# Side-chain swaps in a minibinder against a DUF559 protein

Target, a DUF559 domain-containing protein from a Bacteroidales bacterium: MPRCHYKSYKGIVSLARGLRRNQTPSEDMIWQLLRKKRISGYKFLRQHPLFYKIDGERIEFFIADFYCAGLKLVIEVDGPVHKKRGIYDSIRDSKLNNKGIMVVRILNEELADINYAISKLTQIISQRETEISCMQ

Starting minibinder, 77 residues: MKLKKLTANFDPQELFAELAELVDDDDDDDGTEAEELFVTLMQEYFKNGKDSDNEGIYKIYGYTFLLKKGEIYILEQ

Predicted structure:
């Protein structure tokens, strides 16, 4: 896991904005489907920092592709090459899970059809609603 | 009008999420306004080590915040 060198929240937000300006077509498609609470009334944020450690003047964080606080849900869009960085993803997922945050990954291939993408996102959100309800 | 406390645990991640829920989606579709609120409030309370007598009233993007010693409130309309 790359270690954060930022000493301010402004630096982190600035990095997130840079990523937001350079989203892939798949990420932009998902954003257009999620924005303005379009799916089941949940607010998603894109390229959103999630802070997992504050150590003096250093802040350690992840930038999630999409995050919904009401569902404690991260949605990540994986590229066409699925040879992932398994150890880094596993470490990130474990730290997020310790904060009660679920990570769901969608493959670019699954987003080729907008109707399927809507169905997939709706399924992810509905399943998470059920999981949250069962924890309470 | 009443004051709502935005964070009980002073958790930056939860503060950011609370600010994002407060802003009107029609006015801040991509979260830029929530980000500016977050950075400004964090600079006033965390990073600048402040002046807890920064218990002022701050108007940012049409929202009114009351800042006092480790606590952040918003004035509900």
């Amino acid at each position: 896991m790359p270690r954060c060198h930022y000493k301010s929240y402004k630096g982190i937000v600035s990095l997130a904005r840079g990523l937001r300006r350079n989203q892939t077509p798949s990420e932009d498609m998902i954003w257009q489907l999620l924005r303005k609470k379009r799916i089941s009334g949940y607010k998603f944020l894109r390229q959103h920092p999630l802070f997992y450690k504050i150590d003096g003047e250093r802040i350690e964080f992840f930038i999630a592709d999409f995050y919904c606080a009401g569902l404690k849900l991260v949605i990540e869009v994986d590229g066409p090459v699925h040879k992932k960085r398994g150890i880094y993803d596993s470490i990130r997922d474990s730290k997020l899970n310790n904060k009660g945050i679920m990570v769901v990954r969608i493959l670019n291939e699954e987003l080729a059809d907008i109707n399927y993408a809507i169905s997939k996102l709706t399924q992810i959100i509905s399943q998470r609603e059920t999981e949250i309800s069962c924890m309470q | 009008m009443k004051l709502k406390k935005l964070t009980a645990n002073f958790d930056p991640q939860e503060l950011f999420a609370e600010l994002a829920e407060l802003v009107d989606d029609d006015d801040d579709d991509d979260g830029t306004e929530a980000e500016e609120l977050f950075v400004t409030l964090m600079q006033e309370y965390f990073k600048n080590g402040k002046d807890s007598d920064n218990e002022g009233i701050y108007k940012i993007y049409g929202y009114t915040f009351l800042l006092k010693k480790g606590e952040i409130y918003i004035l509900e309309q």

The target's site combines a largely nonpolar patch (Tyr9, Val13, Pro49, Leu50, Phe51 and Ile54) with many basic residues, including Arg17, Arg20, Arg35 and Arg46. The binder covers the patch with Pro12, Gln13 and Phe16 from helix 1 and Phe38, Val39 and Met42 from helix 2. Its Asp29, Asp30, Glu35 and Glu36 form salt bridges with the arginines.

All structures and binding outcomes here are computed, not measured. Every swap is in the binder, and each mutant is built from and compared with the best design so far.

## p.Phe16Tyr, p.Asp29Arg, p.Glu35Leu

Q: Is the mutant with p.Phe16Tyr, p.Asp29Arg and p.Glu35Leu predicted to bind worse?

A: Yes, worse. In the binder's loop, Arg29 loses the salt bridge that aspartate makes with target Arg35. On helix 2, Leu35 touches target Val13 and Pro49 but cannot pair with Arg17 and Arg20. Binder Tyr16 adds contact with target Phe51, which probably does not make up for the missing charge pairs.

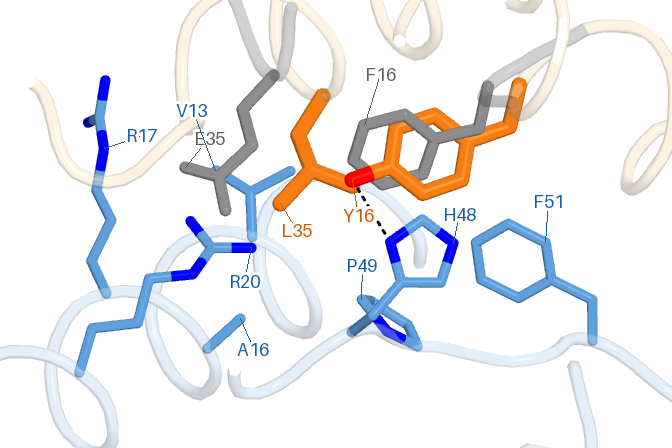
Close-up of p.Phe16Tyr and p.Glu35Leu, with old side chains gray, new ones orange, and target residues including Arg17, Arg20 and Phe51 blue. Each close-up shows one of several predicted models, with close polar atoms joined by dashes; the text counts only contacts that most of the models share.

## p.Glu21Pro, p.Asp29Lys, p.Lys47Met

Q: Would p.Glu21Pro, p.Asp29Lys and p.Lys47Met be expected to weaken binding?

A: Yes, weaker binding is predicted. The mutant cannot be placed reliably on the target, so any explanation is tentative. Binder Lys29 puts a positive charge where an acid pairs with target Arg35, and Pro21 may distort helix 1. The replaced Lys47, on helix 2, has no lasting contact to lose.

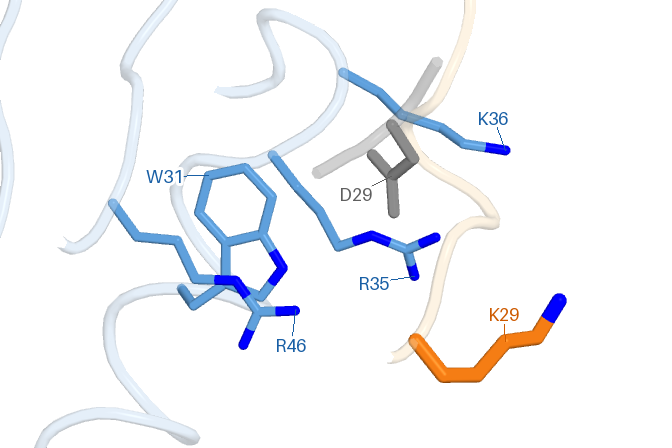
The p.Asp29Lys swap, with the mutant laid onto the earlier design's pose, beside target Trp31, Arg35, Lys36 and Arg46.

## p.Asp11Asn, p.Phe16Trp, p.Glu35Ile

Q: Can I order p.Asp11Asn, p.Phe16Trp and p.Glu35Ile without expecting to lose binding?

A: No, predicted binding drops sharply, and no dependable complex emerges. Binder Ile35 lacks the charge to pair with target Arg17 and Arg20, while the bulkier Trp16 might crowd target His48 and Pro49. The binder's original Asp11, in a loop, makes no consistent contact.

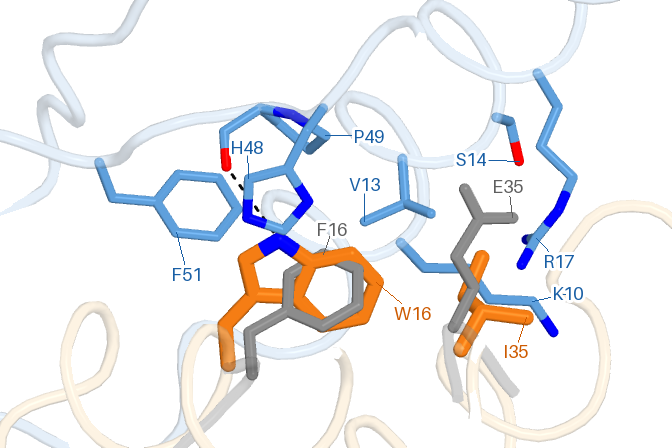
The p.Phe16Trp and p.Glu35Ile swaps with target Val13, Arg17, His48 and Pro49.

## p.Gln13Val, p.Phe16Leu, p.Glu35Trp

Q: How does predicted affinity change with p.Gln13Val, p.Phe16Leu and p.Glu35Trp?

A: It falls. Binder Val13 gives up glutamine's hydrogen bond to the backbone of target Phe51, and Leu16 touches only target His48. Binder Trp35 lies against target Val13, Arg20 and Pro49 without salt bridges. The binder also shifts, and its Asp29 loses the bridge to target Arg35. Nonpolar contact seems a poor substitute for these polar links.

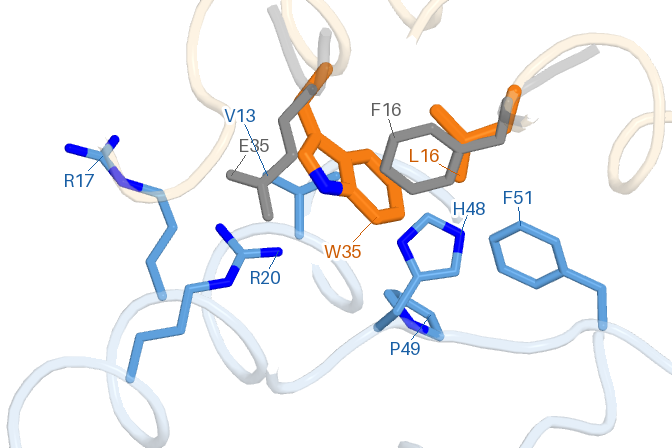
The p.Glu35Trp and p.Phe16Leu swaps with target Val13, Arg20, His48 and Pro49.

## p.Pro12Gly, p.Asp30Glu, p.Glu36Asp

Q: Is the mutant with p.Pro12Gly, p.Asp30Glu and p.Glu36Asp expected to bind worse?

A: No, about equally. Both helix 2 swaps keep their charge and their bridges, Glu30 to target Arg46 and Asp36 to target Arg17. Binder Gly12 loses proline's contacts with target Tyr9, Phe51 and Ile54. New contacts may compensate, including a bridge from binder Asp11 to target Lys99. The starting design stays.

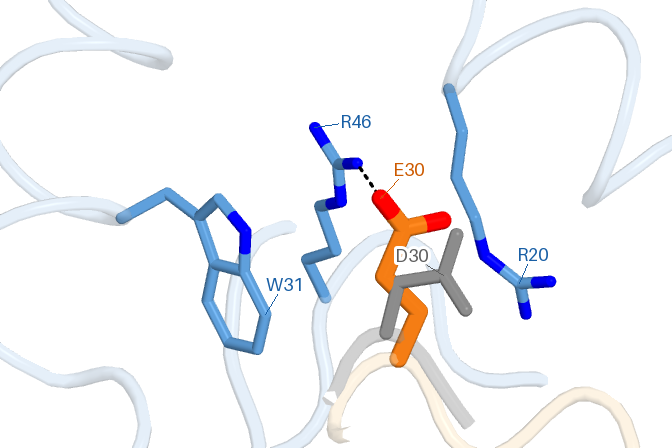
The p.Asp30Glu swap with target Arg20, Trp31 and Arg46.

## p.Gln13Asp, p.Ala17Leu, p.Glu35Leu

Q: Would the mutant with p.Gln13Asp, p.Ala17Leu and p.Glu35Leu be expected to bind less well?

A: Yes, weaker binding is expected, and the binder's placement is uncertain. Its Leu35 cannot form salt bridges, and Asp13 is shorter than glutamine and lacks its hydrogen-bond donor. Either could matter. Binder Ala17, on helix 1, only grazes target Ala69, and the effect of leucine there is unknown.

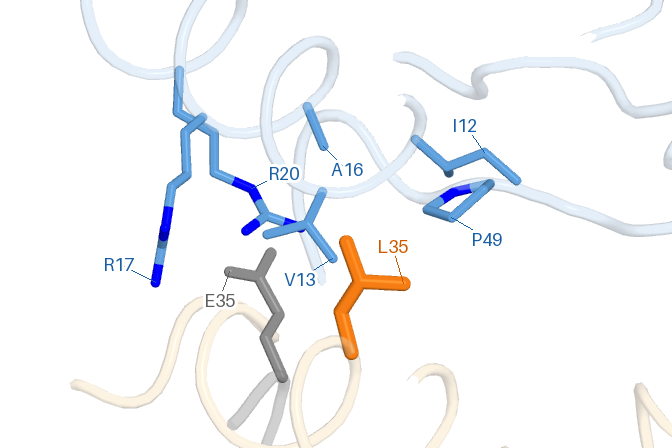
The p.Glu35Leu swap with target Val13, Arg17, Arg20 and Pro49.

## p.Glu35His, p.Phe38Tyr

Q: Can I order p.Glu35His with p.Phe38Tyr and expect to keep binding?

A: No, binding is predicted to drop, with no trustworthy bound arrangement to inspect. Histidine cannot supply the negative charge that suits target Arg17 and Arg20. Tyrosine adds a hydroxyl to the binder ring resting on target Tyr9 and Phe51, where a polar group may be costly to bury.

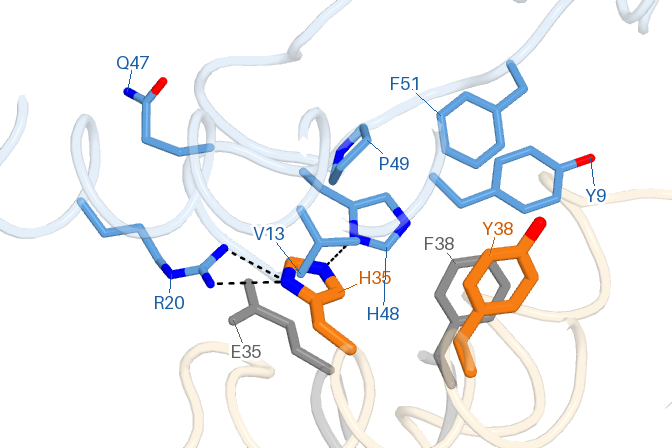
The p.Glu35His and p.Phe38Tyr swaps with target Tyr9, Val13, Arg20 and Phe51.

## p.Phe16Leu, p.Gly31Gln

Q: What happens to predicted affinity with p.Phe16Leu and p.Gly31Gln?

A: It rises, and both swaps are carried forward. Early in helix 2, Gly31 hardly reaches target Leu45, whereas Gln31 rests against target Arg20 and Leu45 and hydrogen-bonds to the backbone of target Arg46. Binder Thr32 gains a backbone hydrogen bond to target Arg17, and Leu16 preserves the contacts with target His48 and Pro49. Glutamine plausibly fills unused space, though neither swap is tested alone.

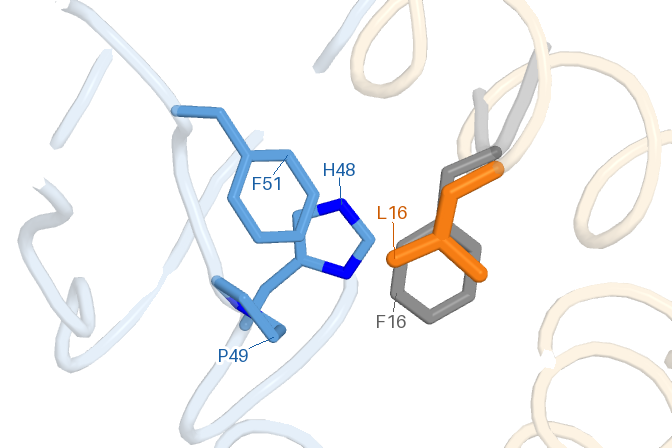
The p.Phe16Leu swap with target His48, Pro49 and Phe51.

## p.Ala17Asp, p.Thr32Glu, p.Phe46Glu

Q: Is the mutant with p.Ala17Asp, p.Thr32Glu and p.Phe46Glu predicted to bind worse?

A: No, about equally, and it is not kept. Binder Asp17 hydrogen-bonds to target His48. On helix 2, Glu32 retains the backbone bond to target Arg17 and leans against it, while Glu46 reaches target Tyr9. The contacts do not explain why these additions bring no clear gain.

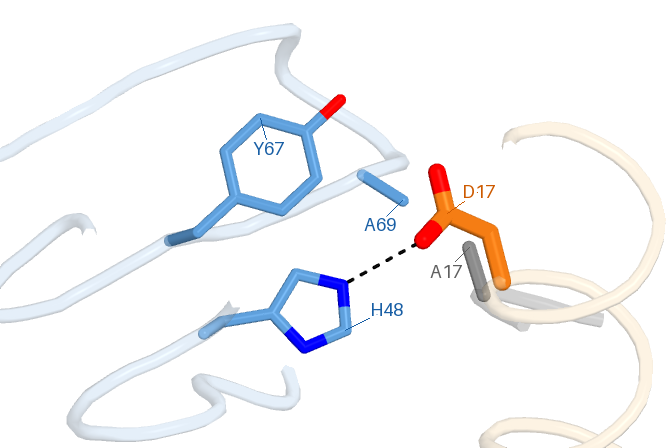
The p.Ala17Asp swap with target His48, Tyr67 and Ala69.

## p.Gln13Leu, p.Asp28Glu, p.Phe38His

Q: Would p.Gln13Leu, p.Asp28Glu and p.Phe38His be expected to weaken binding?

A: Yes, a loss is predicted. Contacts actually grow: binder Leu13 reaches target Lys99 and Ile101 and bonds backbone to backbone with target Phe51, while loop residue Glu28 bridges to target Arg35. However, binder His38 offers target Tyr9 and Phe51 a smaller, more polar ring, and binder Pro12 leaves that tyrosine. Poorer nonpolar packing may outweigh the gains.

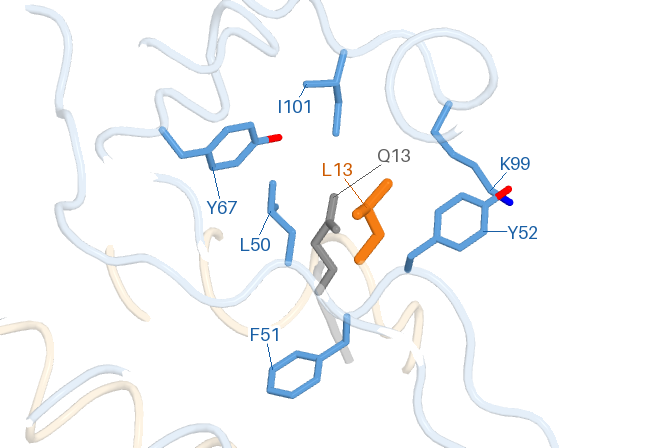
The p.Gln13Leu swap with target Leu50, Phe51, Lys99 and Ile101.

## p.Ala20Pro, p.Phe38Trp

Q: Can I order p.Ala20Pro with p.Phe38Trp without expecting to lose binding?

A: No, predicted binding drops. On helix 1, Pro20 still touches target Leu45 but loses alanine's backbone hydrogen bond to target Lys43. Binder Trp38 adds contact with target Val13, yet the binder moves, and its Pro12 leaves target Phe51 and Ile54. Either a proline-strained helix or the larger ring could cause the displacement.

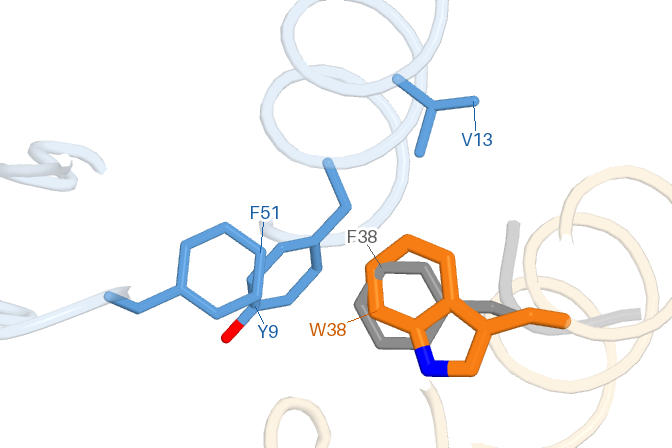
The p.Phe38Trp swap with target Tyr9, Val13 and Phe51.

## p.Glu36Asp, p.Val39Leu, p.Met42Ile

Q: How does predicted affinity respond to p.Glu36Asp, p.Val39Leu and p.Met42Ile?

A: It holds steady, so the best design so far is unchanged. Binder Leu39 extends beyond valine's partners, target Lys10 and Val13, to Tyr6 and Tyr9. Binder Ile42 keeps target Tyr9 and adds Met1, and binder Asp36 bridges to target Arg17. A wider footprint does not guarantee a better prediction.

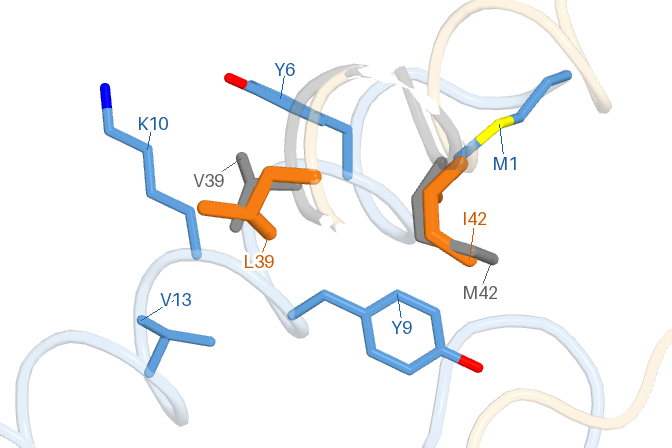
The p.Val39Leu and p.Met42Ile swaps with target Met1, Tyr6, Tyr9, Lys10 and Val13.

## p.Asp28Glu, p.Glu35Tyr, p.Phe38Tyr

Q: Is the mutant with p.Asp28Glu, p.Glu35Tyr and p.Phe38Tyr expected to bind worse?

A: Yes, far worse, and it finds no convincing position on the target. The loop swap conserves charge, so the tyrosines are likelier causes. Binder Tyr35 removes the acid facing target Arg17 and Arg20, and binder Tyr38 brings a hydroxyl to the nonpolar patch.

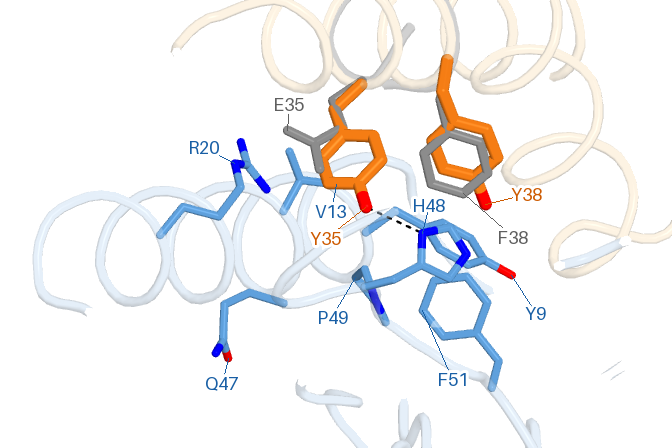
The p.Glu35Tyr and p.Phe38Tyr swaps with target Tyr9, Val13, Arg20 and Phe51.

## p.Gln31Tyr, p.Thr32Tyr

Q: Would the mutant with p.Gln31Tyr and p.Thr32Tyr be expected to bind less well than the best design so far?

A: Yes, weaker binding is predicted. Binder Tyr31 keeps glutamine's contacts and adds hydrogen bonds to target Arg20 and His48, while Tyr32 keeps the backbone bond to target Arg17. These contacts do not account for the loss, although two large rings may be awkward to accommodate.

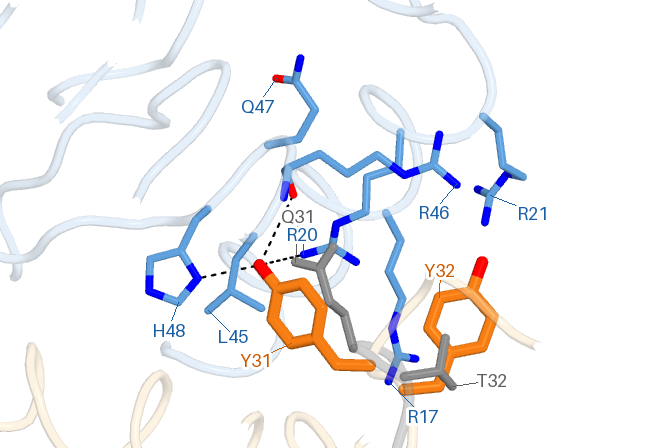
The p.Gln31Tyr and p.Thr32Tyr swaps with target Arg17, Arg20, Leu45 and His48.

## p.Gln13His, p.Glu35Trp, p.Phe38His

Q: Can I order p.Gln13His, p.Glu35Trp and p.Phe38His and expect to keep binding?

A: No, a large drop is predicted. Binder His13 retains the bond to target Phe51's backbone, and binder His38 keeps its aromatic partners. Binder Trp35, however, loses both salt bridges, while Gln31 parts from target Arg20 and Thr32 loses its bond to target Arg17. Releasing both arginines probably contributes heavily.

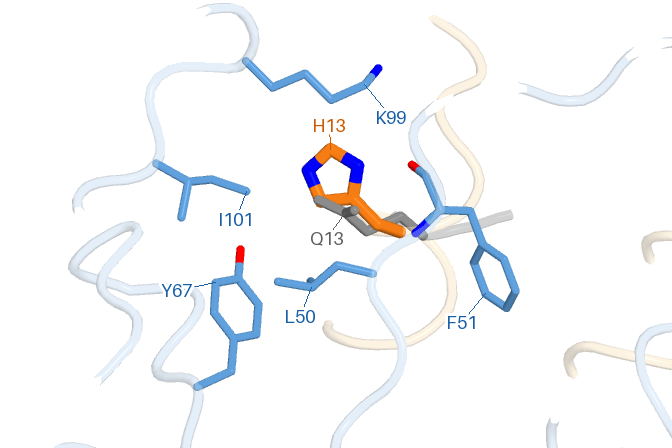
The p.Gln13His swap with target Leu50, Phe51, Lys99 and Ile101.

## p.Ala17Asp, p.Phe46Glu, p.Tyr61Lys

Q: How does predicted affinity change with p.Ala17Asp, p.Phe46Glu and p.Tyr61Lys?

A: It rises, and all three swaps join the best design so far. Binder Asp17 touches target Ala69 and hydrogen-bonds to target His48, which alanine's methyl group cannot do. Binder Gln13 gains a bond to target Pro49's backbone, and both it and Leu16 settle against target Phe51. Binder Glu46 only brushes target Tyr9, and loop position 61 makes no lasting contact before or after.

The earlier mutant sharing Asp17 and Glu46 gains similar contacts without improving. The difference presumably lies in adding Lys61 or keeping Thr32, but the contacts cannot say which.

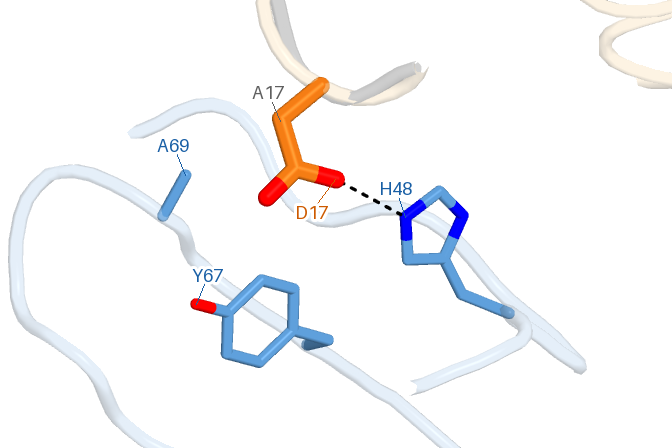
The p.Ala17Asp swap beside target His48, Tyr67 and Ala69.

## p.Leu16Tyr, p.Glu21Leu

Q: Is the mutant with p.Leu16Tyr and p.Glu21Leu predicted to bind worse?

A: Yes, worse. Binder Tyr16 meets target His48, Pro49 and Phe51 just as leucine does, and Leu21 lies against target Lys43. No lost contact explains the result. The ring may fit less comfortably, or removing an acid near that lysine may reduce electrostatic attraction.

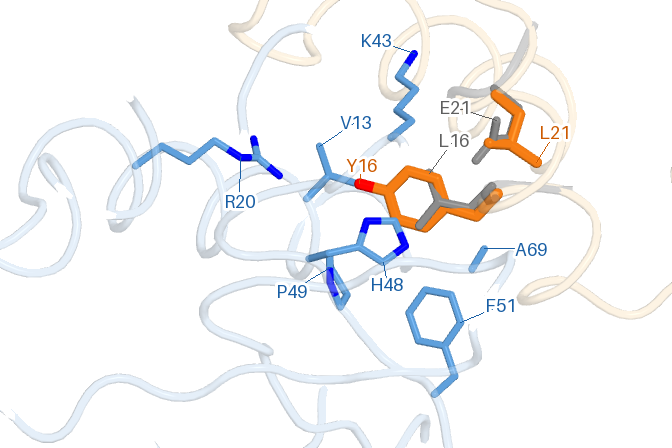
The p.Leu16Tyr and p.Glu21Leu swaps with target Lys43, His48, Pro49 and Phe51.

## p.Gln13Glu, p.Asp24Asn, p.Asp30Glu

Q: Would p.Gln13Glu, p.Asp24Asn and p.Asp30Glu be expected to weaken binding?

A: Yes, a loss is expected. Binder Glu13 gains a salt bridge to target Lys99 but loses the bonds to the backbone of target Pro49 and Phe51, plausibly because a carboxylate cannot donate hydrogen bonds. Binder Glu30 loses its links to target Arg20 and Arg46, although the same swap keeps the Arg46 bridge in an earlier mutant. In the binder's loop, Asn24 skims target Lys43 as aspartate does.

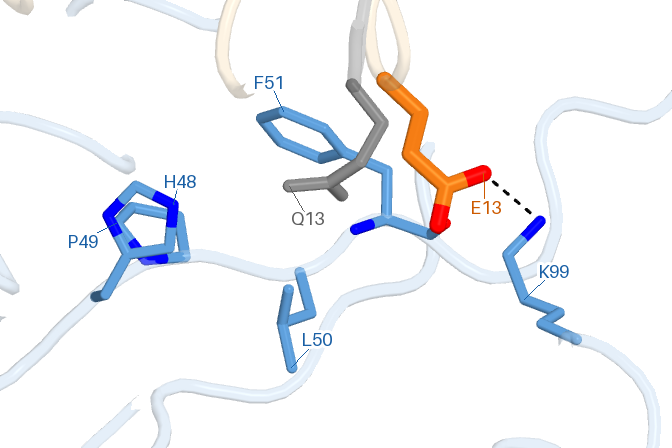
The p.Gln13Glu swap with target Pro49, Leu50, Phe51 and Lys99.

## p.Val39Leu, p.Met42Val, p.Glu71Asn

Q: Can I order p.Val39Leu, p.Met42Val and p.Glu71Asn without expecting to lose binding?

A: Yes, binding is predicted to improve, and all three are kept. Binder Leu39 and Val42 both nestle against target Tyr6 and Tyr9. Binder Gln43 also reaches target Tyr6, and Glu46 touches target Cys4 and bonds to the backbone of target His5. Binder position 71, on strand 4, remains out of steady contact.

Leu39 also appears in a mutant that only holds steady. Pairing it with a compact valine may let helix 2 sit closer, though other differences between those designs could matter.

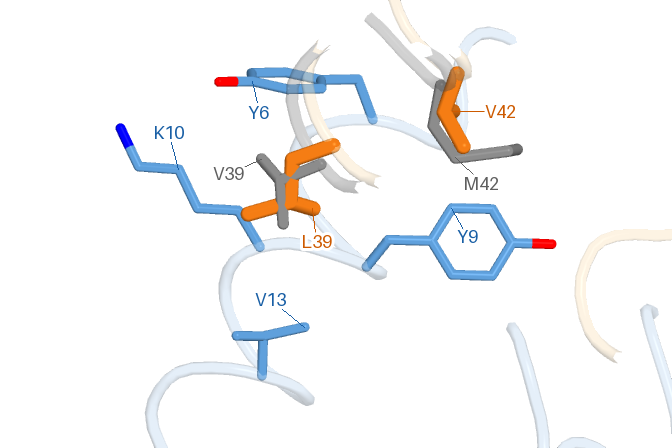
The p.Val39Leu and p.Met42Val swaps with target Tyr6, Tyr9, Lys10 and Val13.

## The best design overall

This last mutant is the best overall, with a confidently modelled interface and far better predicted binding than the start. It carries p.Phe16Leu, p.Ala17Asp, p.Gly31Gln, p.Val39Leu, p.Met42Val, p.Phe46Glu, p.Tyr61Lys and p.Glu71Asn.

Final sequence: MKLKKLTANFDPQELLDELAELVDDDDDDDQTEAEELFLTLVQEYEKNGKDSDNEGIYKIKGYTFLLKKGNIYILEQ

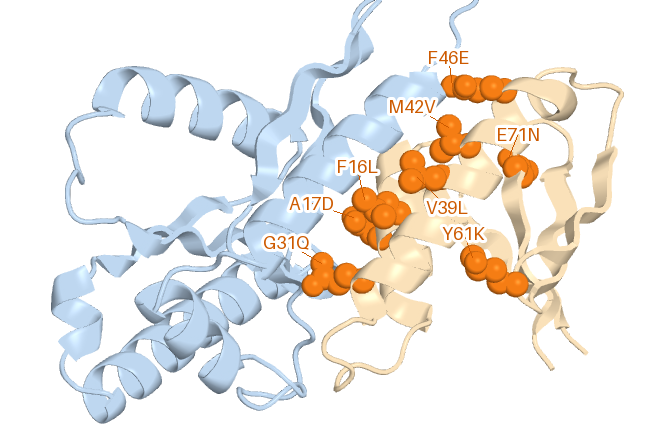
The whole final complex, with the target pale blue, the binder pale orange and side chains that differ from the start as orange spheres.

## What this target wants from a binder

The predictions favor nonpolar cover for the target's patch, acids facing its arginines, and hydrogen bonds to its backbone. Swaps always come in groups, so preferences at single positions are inferences.

On binder helix 1, they favor Gln13, whose amide bonds to the backbone of target Pro49 and Phe51, with a medium-sized nonpolar Leu16 and with Asp17 facing target His48. Binder Pro12 and Ala20 add packing, though Pro12 appears replaceable.

On binder helix 2, they favor Gln31 reaching target Arg46's backbone, Glu35 pairing with target Arg17 and Arg20, and Phe38 against target Tyr9 and Phe51. Farther along the binder, aliphatic Leu39 and Val42 and polar Glu46 extend the interface toward the target's N-terminus.

The predictions argue most consistently against replacing binder Glu35, Gln13 or Phe38, since every mutant that does so fares worse. They also disfavor positive charge at binder position 29 in the acidic loop, proline at 20 or 21, tyrosine or tryptophan at 16, and paired tyrosines at 31 and 32.